The target is a bacterial DUF1454 domain-containing protein, with this sequence: MNAVKKTALAALTAGCTLLPVTPVAAGDAVLIPIPCPPETLWLQADAPAFGITIPVMREQFNRNNPSLPLREYKVVASNDITASYLRAATRISPYIYSSAILERDSEKIKSLQLTLLPGADSAAEKTNRALMLAYIKALIIQFEPTLNKNNIDAALSRALATDFKTGTYASQFGALRYLLVVDDKNGVTFAIEPIKLSLSNSDTAQ

The starting nanobody, numbered sequentially along its chain, is: QVQLVESGGGLVQAGGSLRLSCAASGSISSINSMGWYRQAPGKQRELVAAIFSGGSTQYADSVKGRFTLSRDNAKNTVYLQMNSLKPEDTAVYYCNVLFYAGYWGQGTQVTVSS

Here is the predicted structure of the unmutated complex.
């Protein structure tokens, strides 16, 4: 009786469209709730990927961030679950891991993720949260090296001051999409993802 | 839907052994990559053992040499053999698809008395 009822029932949501964000003079990166599961963004056949693979990203990241190492990523999901992509992951600590969604053939990165496992408010959890934030900042710098670091710090400080409810939140900050997935049972996942650009987006603000 | 069921927990004296089982059903087509996690009251959930799709395993330093992870593909089940148990191993133990935050079950309680 109880064994069958543990699975979360995901409600189907309407198609996920992130509205264009008009640049604001304050440069304010605000995470806005979106109504769709985060996987719908990379499951589309034309979803973009970064131009790099995990080994290339990892080597660059570790060289630039020797105090924040990323170990080798290993494939963690079978082909039956992910027909158009692969999932790979690596442990950062017992409480934090990184995962990646990869194009099946080229293994280029479609989504690079960090997850903080759920826990109680304690001194240990504050330390683990600080480590997660250090990795988040280092990843943003890695993928958007032209961003002003003070703006990154301001955005992270605003996120820390925000009491996010369970849900999926998105922001387009700089040239990329950033996601925050908050779930009391699964913890907190941060993702950095490329966006598909079009000629209309490059010409005018619409 | 995906269903993961943990079993095999119980009360055991320090130095004893337990074997945990994780059975998967539903939309998980195979248990190629699974992790065992634990969470003690007031503590953060931690990954203690992992088996990858190629069959290799990793263990947290706190359990290396004492815990052994294995897989039975015919039964769609992974096992965690826990030997030389310590009071510090007391926790609710969970299995999940490795490094994926989606399919948490109720877990199985392990209590190690001193």
């Amino acid at each position: 009786m109880n064994a069958v009822k543990k699975t979360a029932l995901a409600a189907l949501t309407a198609g996920c469209t992130l509205l264009p964000v008009t640049p604001v003079a304050a440069g304010d990166a605000v995470l806005i709730p979106i109504p769709c599961p985060p996987e719908t963004l990379w499951l589309q056949a034309d979803a973009p990927a970064f131009g790099i693979t995990i080994p290339v990203m990892r080597e660059q990241f570790n060289r630039n961030n020797p105090s924040l190492p990323l170990r080798e990523y290993k494939v963690v999901a079978s082909n039956d679950i992910t027909a158009s992509y692969l999932r790979a992951a690596t442990r950062i600590s017992p409480y934090i891991y990184s995962s990646a969604i990869l194009e099946r053939d080229s293994e280029k990165i479609k989504s690079l993720q960090l997850t903080l496992l759920p826990g109680a408010d304690s001194a240990a959890e504050k330390t683990n949260r600080a480590l997660m934030l250090a990795y988040i900042k280092a990843l943003i710098i890695q993928f958007e090296p032209t961003l002003n670091k003070n703006n990154i710090d301001a955005a992270l400080s605003r996120a820390l001051a925000t009491d996010f409810k369970t849900g999926t939140y998105a922001s387009q900050f700089g040239a990329l999409r950033y996601l925050l997935v908050v779930d009391d049972k699964n913890g907190v996942t941060f993702a950095i993802e490329p966006i598909k650009l079009s000629l209309s987006n490059s010409d005018t603000a619409q | 839907q995906v269903q993961l069921v943990e079993s095999g927990g119980g009360l055991v004296q320090a130095g004893g052994s337990l074997r945990l089982s994780c059975a998967a059903s539903g939309s998980i087509s195979s248990i190629n990559s699974m992790g065992w996690y634990r969470q003690a009251p007031g503590k953060q959930r931690e990954l203690v053992a992992a088996i990858f799709s190629g069959g290799s395993t990793q263990y947290a330093d706190s359990v290396k040499g004492r815990f052994t992870l294995s897989r039975d593909n015919a039964k769609n089940t992974v096992y965690l053999q826990m030997n030389s148990l310590k009071p510090e191993d007391t926790a609710v133990y969970y299995c999940n698809v490795l490094f994926y935050a989606g399919y948490w079950g109720q877990g199985t309680q392990v209590t190690v008395s001193s």

Every structure and binding outcome here comes from prediction, and none has been measured.

We begin with F52→D in the binder's CDR2, where the phenylalanine rests against the target's K74. In the prediction, this mutation seems to diminish affinity sharply. The mutant cannot be placed reliably on the target, so we keep the starting design as our template, the best design so far. An acid beside a lysine sounds attractive, but the ring probably supplies packing that a short, charged side chain cannot.

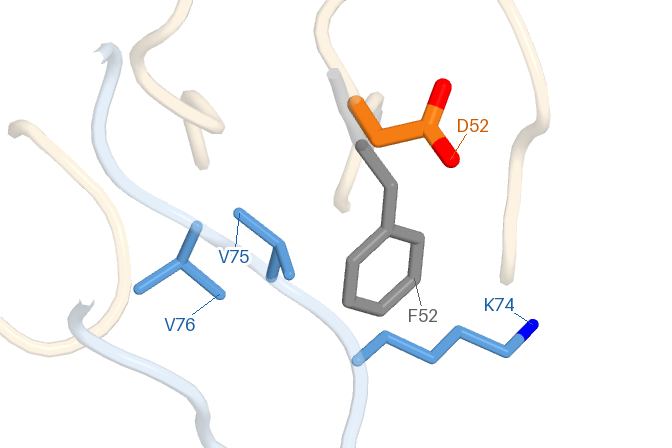
F52→D laid onto the template's pose near target K74, V75 and V76, with the old side chain gray, the new one orange and target residues blue. Throughout, dashed lines are the polar contacts of just the one model drawn; the text follows the consensus of the predictions, so the two can differ.

In CDR1 we have N32→V, at an asparagine that just grazes the target's S78. Once it is introduced, the nanobody becomes a much weaker binder by prediction, with no dependable pose. So faint a contact does not explain the loss; perhaps the asparagine helps shape its own loop.

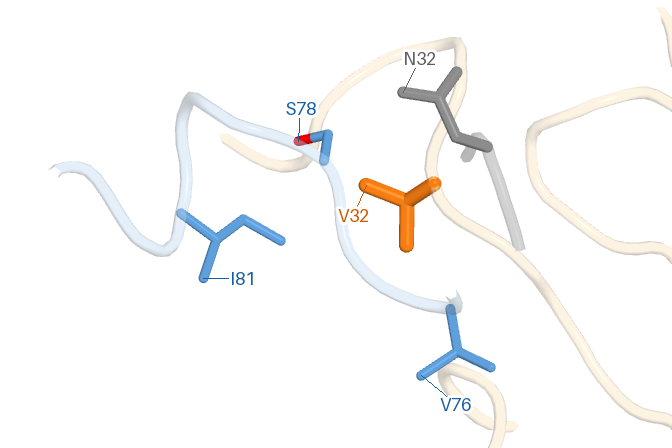
N32→V laid onto the template's pose, with target V76, S78 and I81.

F52→I again replaces the ring that lies on the target's K74. Assuming the binder acquires it, the complex is expected to be far less stable. Its placement becomes uncertain, as with aspartate. Being hydrophobic is apparently not enough here, and the broad, flat shape of phenylalanine may be what counts.

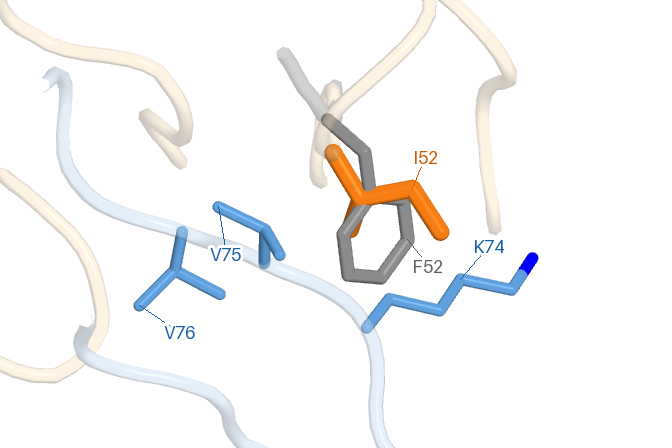
F52→I laid onto the template's pose, with target K74, V75 and V76.

Now consider G102→D in CDR3, where the glycine makes glancing contact with the target's N186. This seems to cut the computed affinity severely, and no trustworthy pose emerges. There may be no room for a side chain, or the loop may need a backbone conformation that suits glycine.

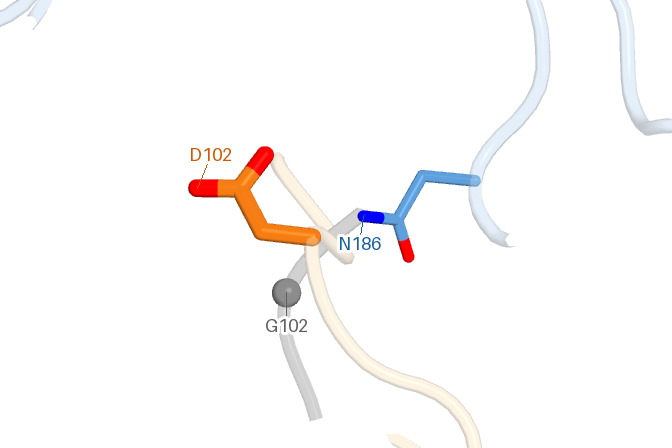
G102→D laid onto the template's pose, beside target N186.

Back in CDR2, S53→E replaces a serine that only brushes the target's V75. With glutamate in place, the nanobody becomes a tighter binder in the model. E53 forms a hydrogen bond to the target's S78, probably because the longer side chain reaches a partner that serine could not. This mutant becomes the template.

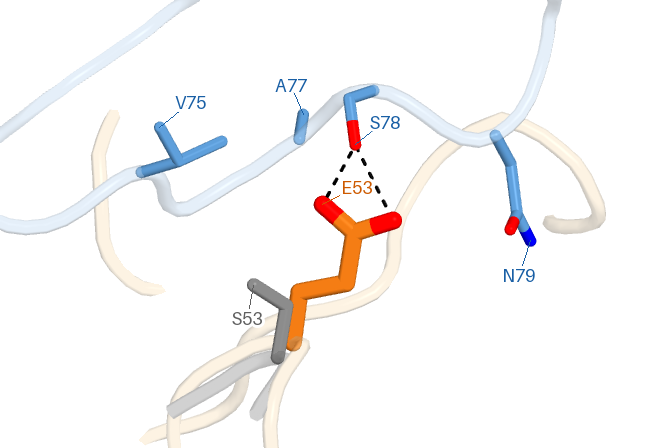
S53→E with target V75, A77, S78 and N79.

S30→I changes a CDR1 serine that has no consistent contact with the target. If the binder takes on this mutation, the predicted complex is less stable. The isoleucine finds no steady partner either, so the contacts offer no explanation. We keep S30.

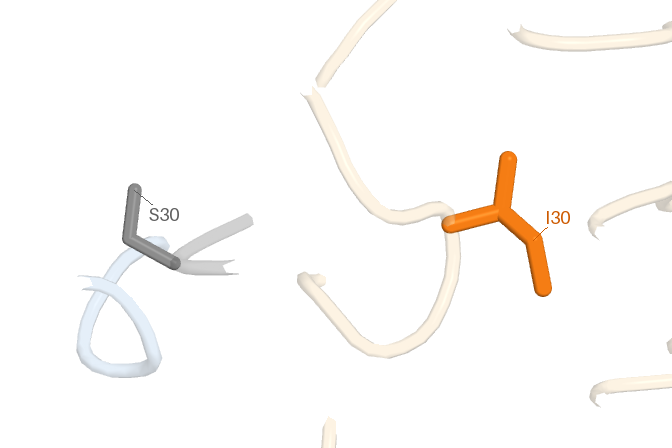
S30→I with the old binder laid onto the new pose, and no target residue close enough to draw.

Nearby is S33→T. This CDR1 serine sits against the target's V76 and hydrogen-bonds to its backbone. The mutation appears to lower predicted affinity greatly, leaving the binding arrangement in doubt. Threonine keeps the hydroxyl, so its extra methyl group probably crowds the site or turns that hydroxyl away from the backbone.

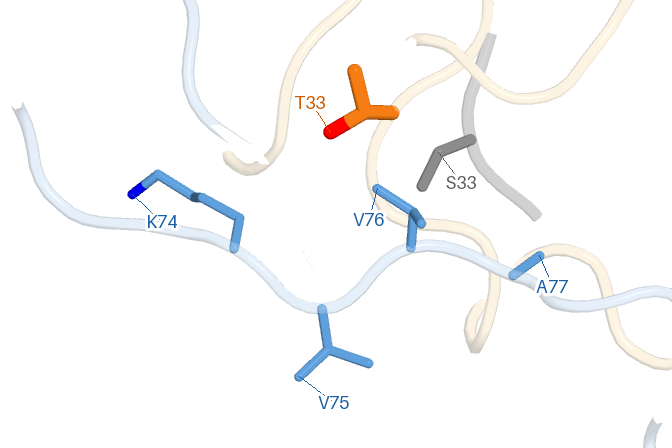
S33→T with target K74, V75, V76 and A77.

In CDR3, F99→A removes a ring that nestles against the target's V76 and A89. Once alanine is introduced, the nanobody is modelled as a much weaker binder, and it no longer docks convincingly. The likely reason is that alanine gives up the ring's packing and offers no interaction in exchange.

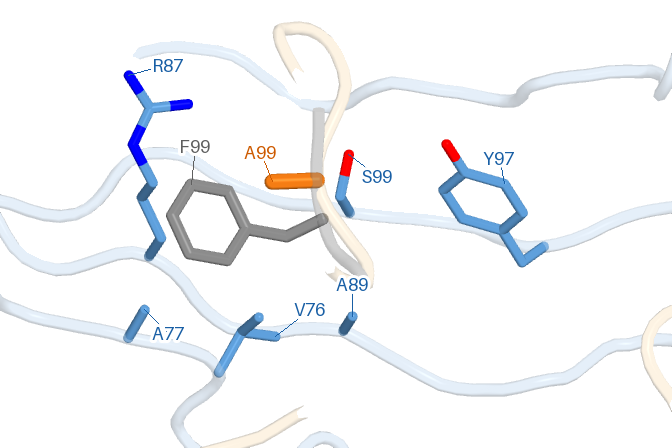
F99→A with target V76, R87, A89 and Y97.

With S33→N we return to the serine that bonds to the backbone of the target's V76. Given this mutation, the complex is expected to be much less stable, again without a credible pose. Asparagine and threonine can both make hydrogen bonds, but both are bulkier than serine, which suggests that space here is tight.

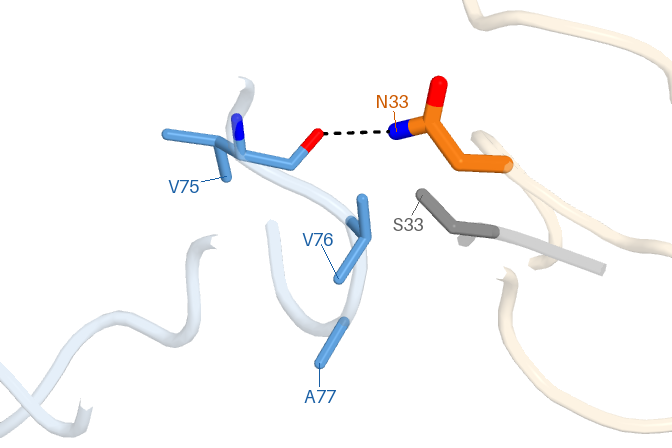
S33→N with target V75, V76 and A77.

L98→G strips the side chain from a CDR3 leucine that lightly touches the target's V76. It seems to reduce the modelled affinity drastically, and the mutant's position is unresolved. That light touch hardly accounts for it. The leucine may brace CDR3, whereas glycine would loosen the loop.

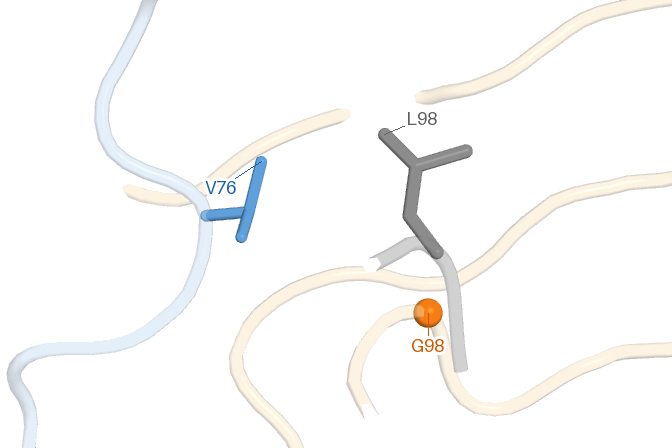
L98→G laid onto the template's pose, near target V76.

Next, F99→M puts a flexible hydrophobic chain in place of the ring lying on the target's V76 and A89. With methionine there, the nanobody becomes a far weaker binder in the calculation, and its pose cannot be trusted. Presumably methionine, like alanine, neither reproduces the ring's fit nor adds a strong interaction of its own.

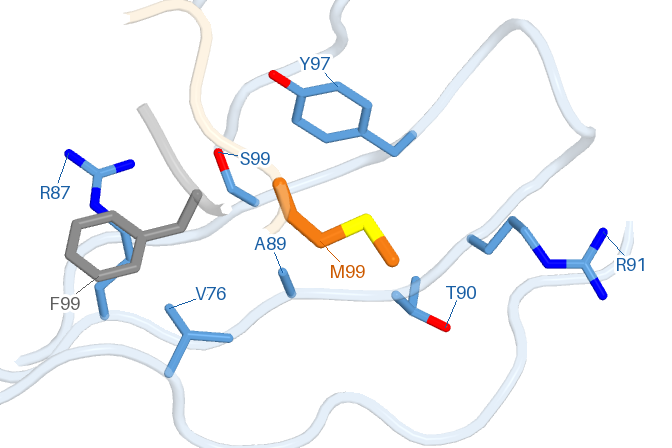
F99→M with target V76, R87, A89, R91 and Y97.

Q58→D alters a CDR2 glutamine that skims the target's K74 and R91. Assuming the binder acquires it, the complex should be more stable, according to the prediction. D58 forms salt bridges with the target's R71 and R91, so a negative charge appears well suited to this basic patch. The template now carries E53 and D58.

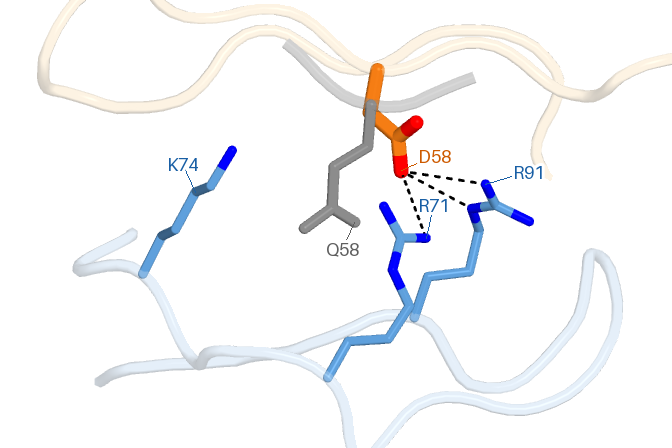
Q58→D with target R71, K74 and R91.

D58→N then swaps that aspartate, paired with the target's R71 and R91, for a neutral residue of nearly the same shape. This seems to diminish predicted affinity steeply. The salt bridges vanish, and N58 keeps only a faint contact with R91. Since both glutamine and asparagine fare worse than aspartate, charge is very likely what matters, and D58 stays.

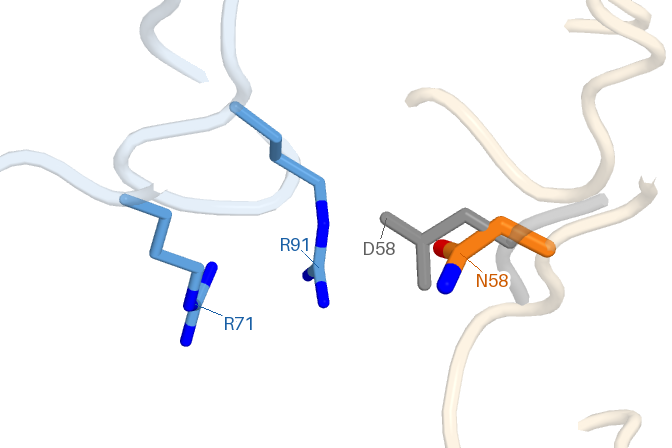
D58→N with target R71 and R91.

S27→T adds a methyl group to a CDR1 serine with no lasting target contact. Once it is introduced, the nanobody is predicted to bind about as tightly as before. T27 also stays out of steady contact, which probably explains the tolerance. The template is unchanged.

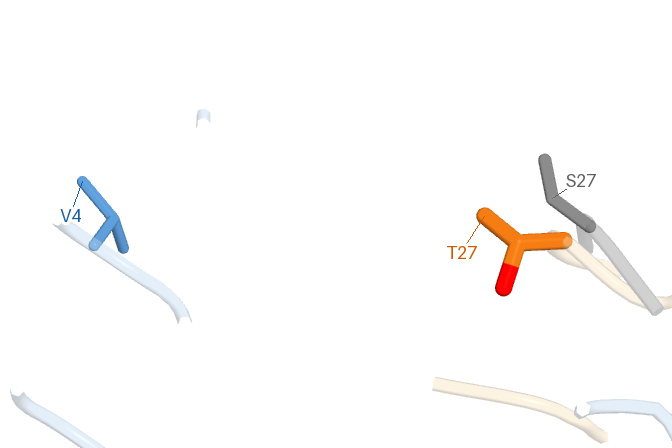
S27→T with target V4.

In CDR2, S56→Q lengthens a serine at the fringe of the target's K74. Should the binder acquire it, the modelled complex is about as stable as before. Q56 does gain a hydrogen bond to K74, but tying down flexible side chains and displacing water may cost as much as the bond returns. We keep S56.

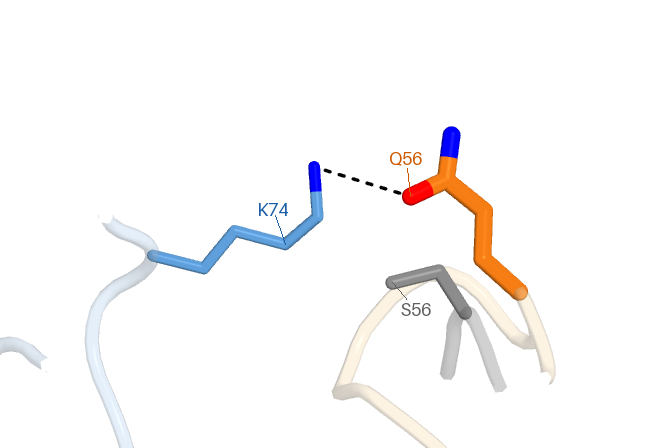
S56→Q beside target K74.

F99→D places an acid in CDR3, where the ring, in the current template, lies against the target's A89, T90, R91 and Y97. This seems to enhance predicted affinity greatly. D99 settles against the target's R87 and forms a salt bridge with it, while making a backbone hydrogen bond to the target's Y97.

The surroundings adjust as well. Binder E46 gains a hydrogen bond to target Y95, binder L47 meets target Y97, and binder D58 presses against target R91, while binder A101 loses its packing on target N186. Aspartate plausibly replaces the ring's packing with a charge pair that alanine and methionine cannot offer, although those were tested before D58 was present. This mutation joins the template.

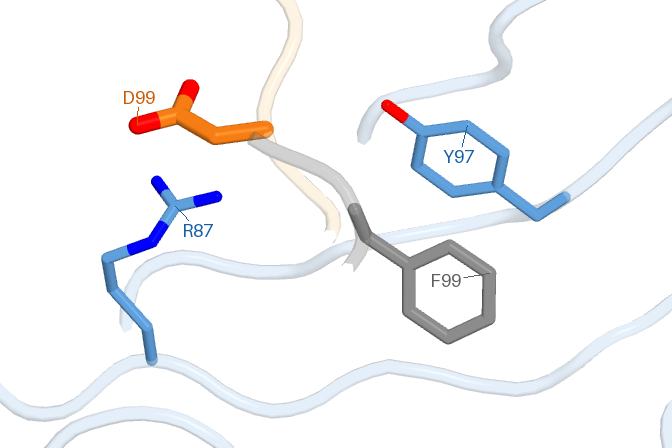
F99→D with the old binder laid onto the new pose, showing target R87 and Y97.

The best design overall combines S53→E, Q58→D and F99→D. It is predicted to bind far better than the starting nanobody, with a confidently modelled interface.

Its sequence is: QVQLVESGGGLVQAGGSLRLSCAASGSISSINSMGWYRQAPGKQRELVAAIFEGGSTDYADSVKGRFTLSRDNAKNTVYLQMNSLKPEDTAVYYCNVLDYAGYWGQGTQVTVSS

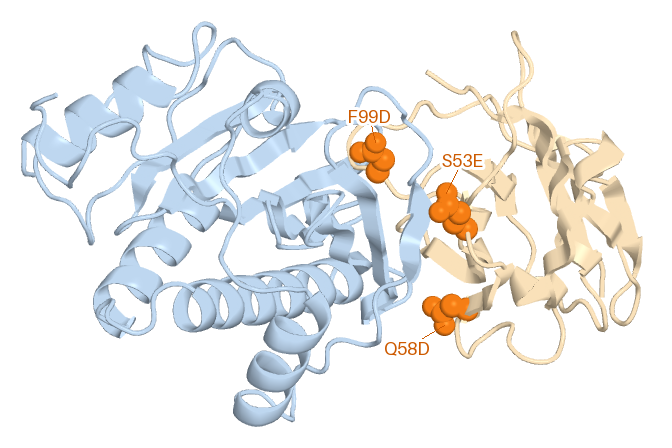
The final complex, with the target pale blue, the binder pale orange and the side chains changed by S53→E, Q58→D and F99→D as orange spheres.

So what does this target want from a binder? The predictions favor acidic side chains placed where they have a partner: D58 against the target's R71 and R91, D99 against its R87, and E53 hydrogen-bonding to its S78. They also favor an aromatic ring at binder position 52, over the target's K74 and V76, and a small serine at 33, bonded to the backbone of V76.

In CDR3, the predictions favor keeping L98 and G102. In the final model, L98 rests on the target's A89 and Y97, and the backbone of G102 bonds to its N186. The binder's Y100 reaches the target's P38, E39, Q113 and T189. The framework contributes too, with Y37 and Q44 through L47 engaging the target around P94, Y95 and L117 through G119, and W104 meeting its K185 and N186. Neither Y100 nor these framework residues were mutated, so their importance is inferred from contacts alone.

The predictions disfavor acids at binder positions 52 and 102, extra bulk at 33, a neutral amide at 58, and alanine or methionine at 99. They also disfavor valine at 32 and isoleucine at 30, even though the original residues there have little or no contact with the target. Positions 27 and 56 tolerate the polar replacements tested, with no clear predicted gain.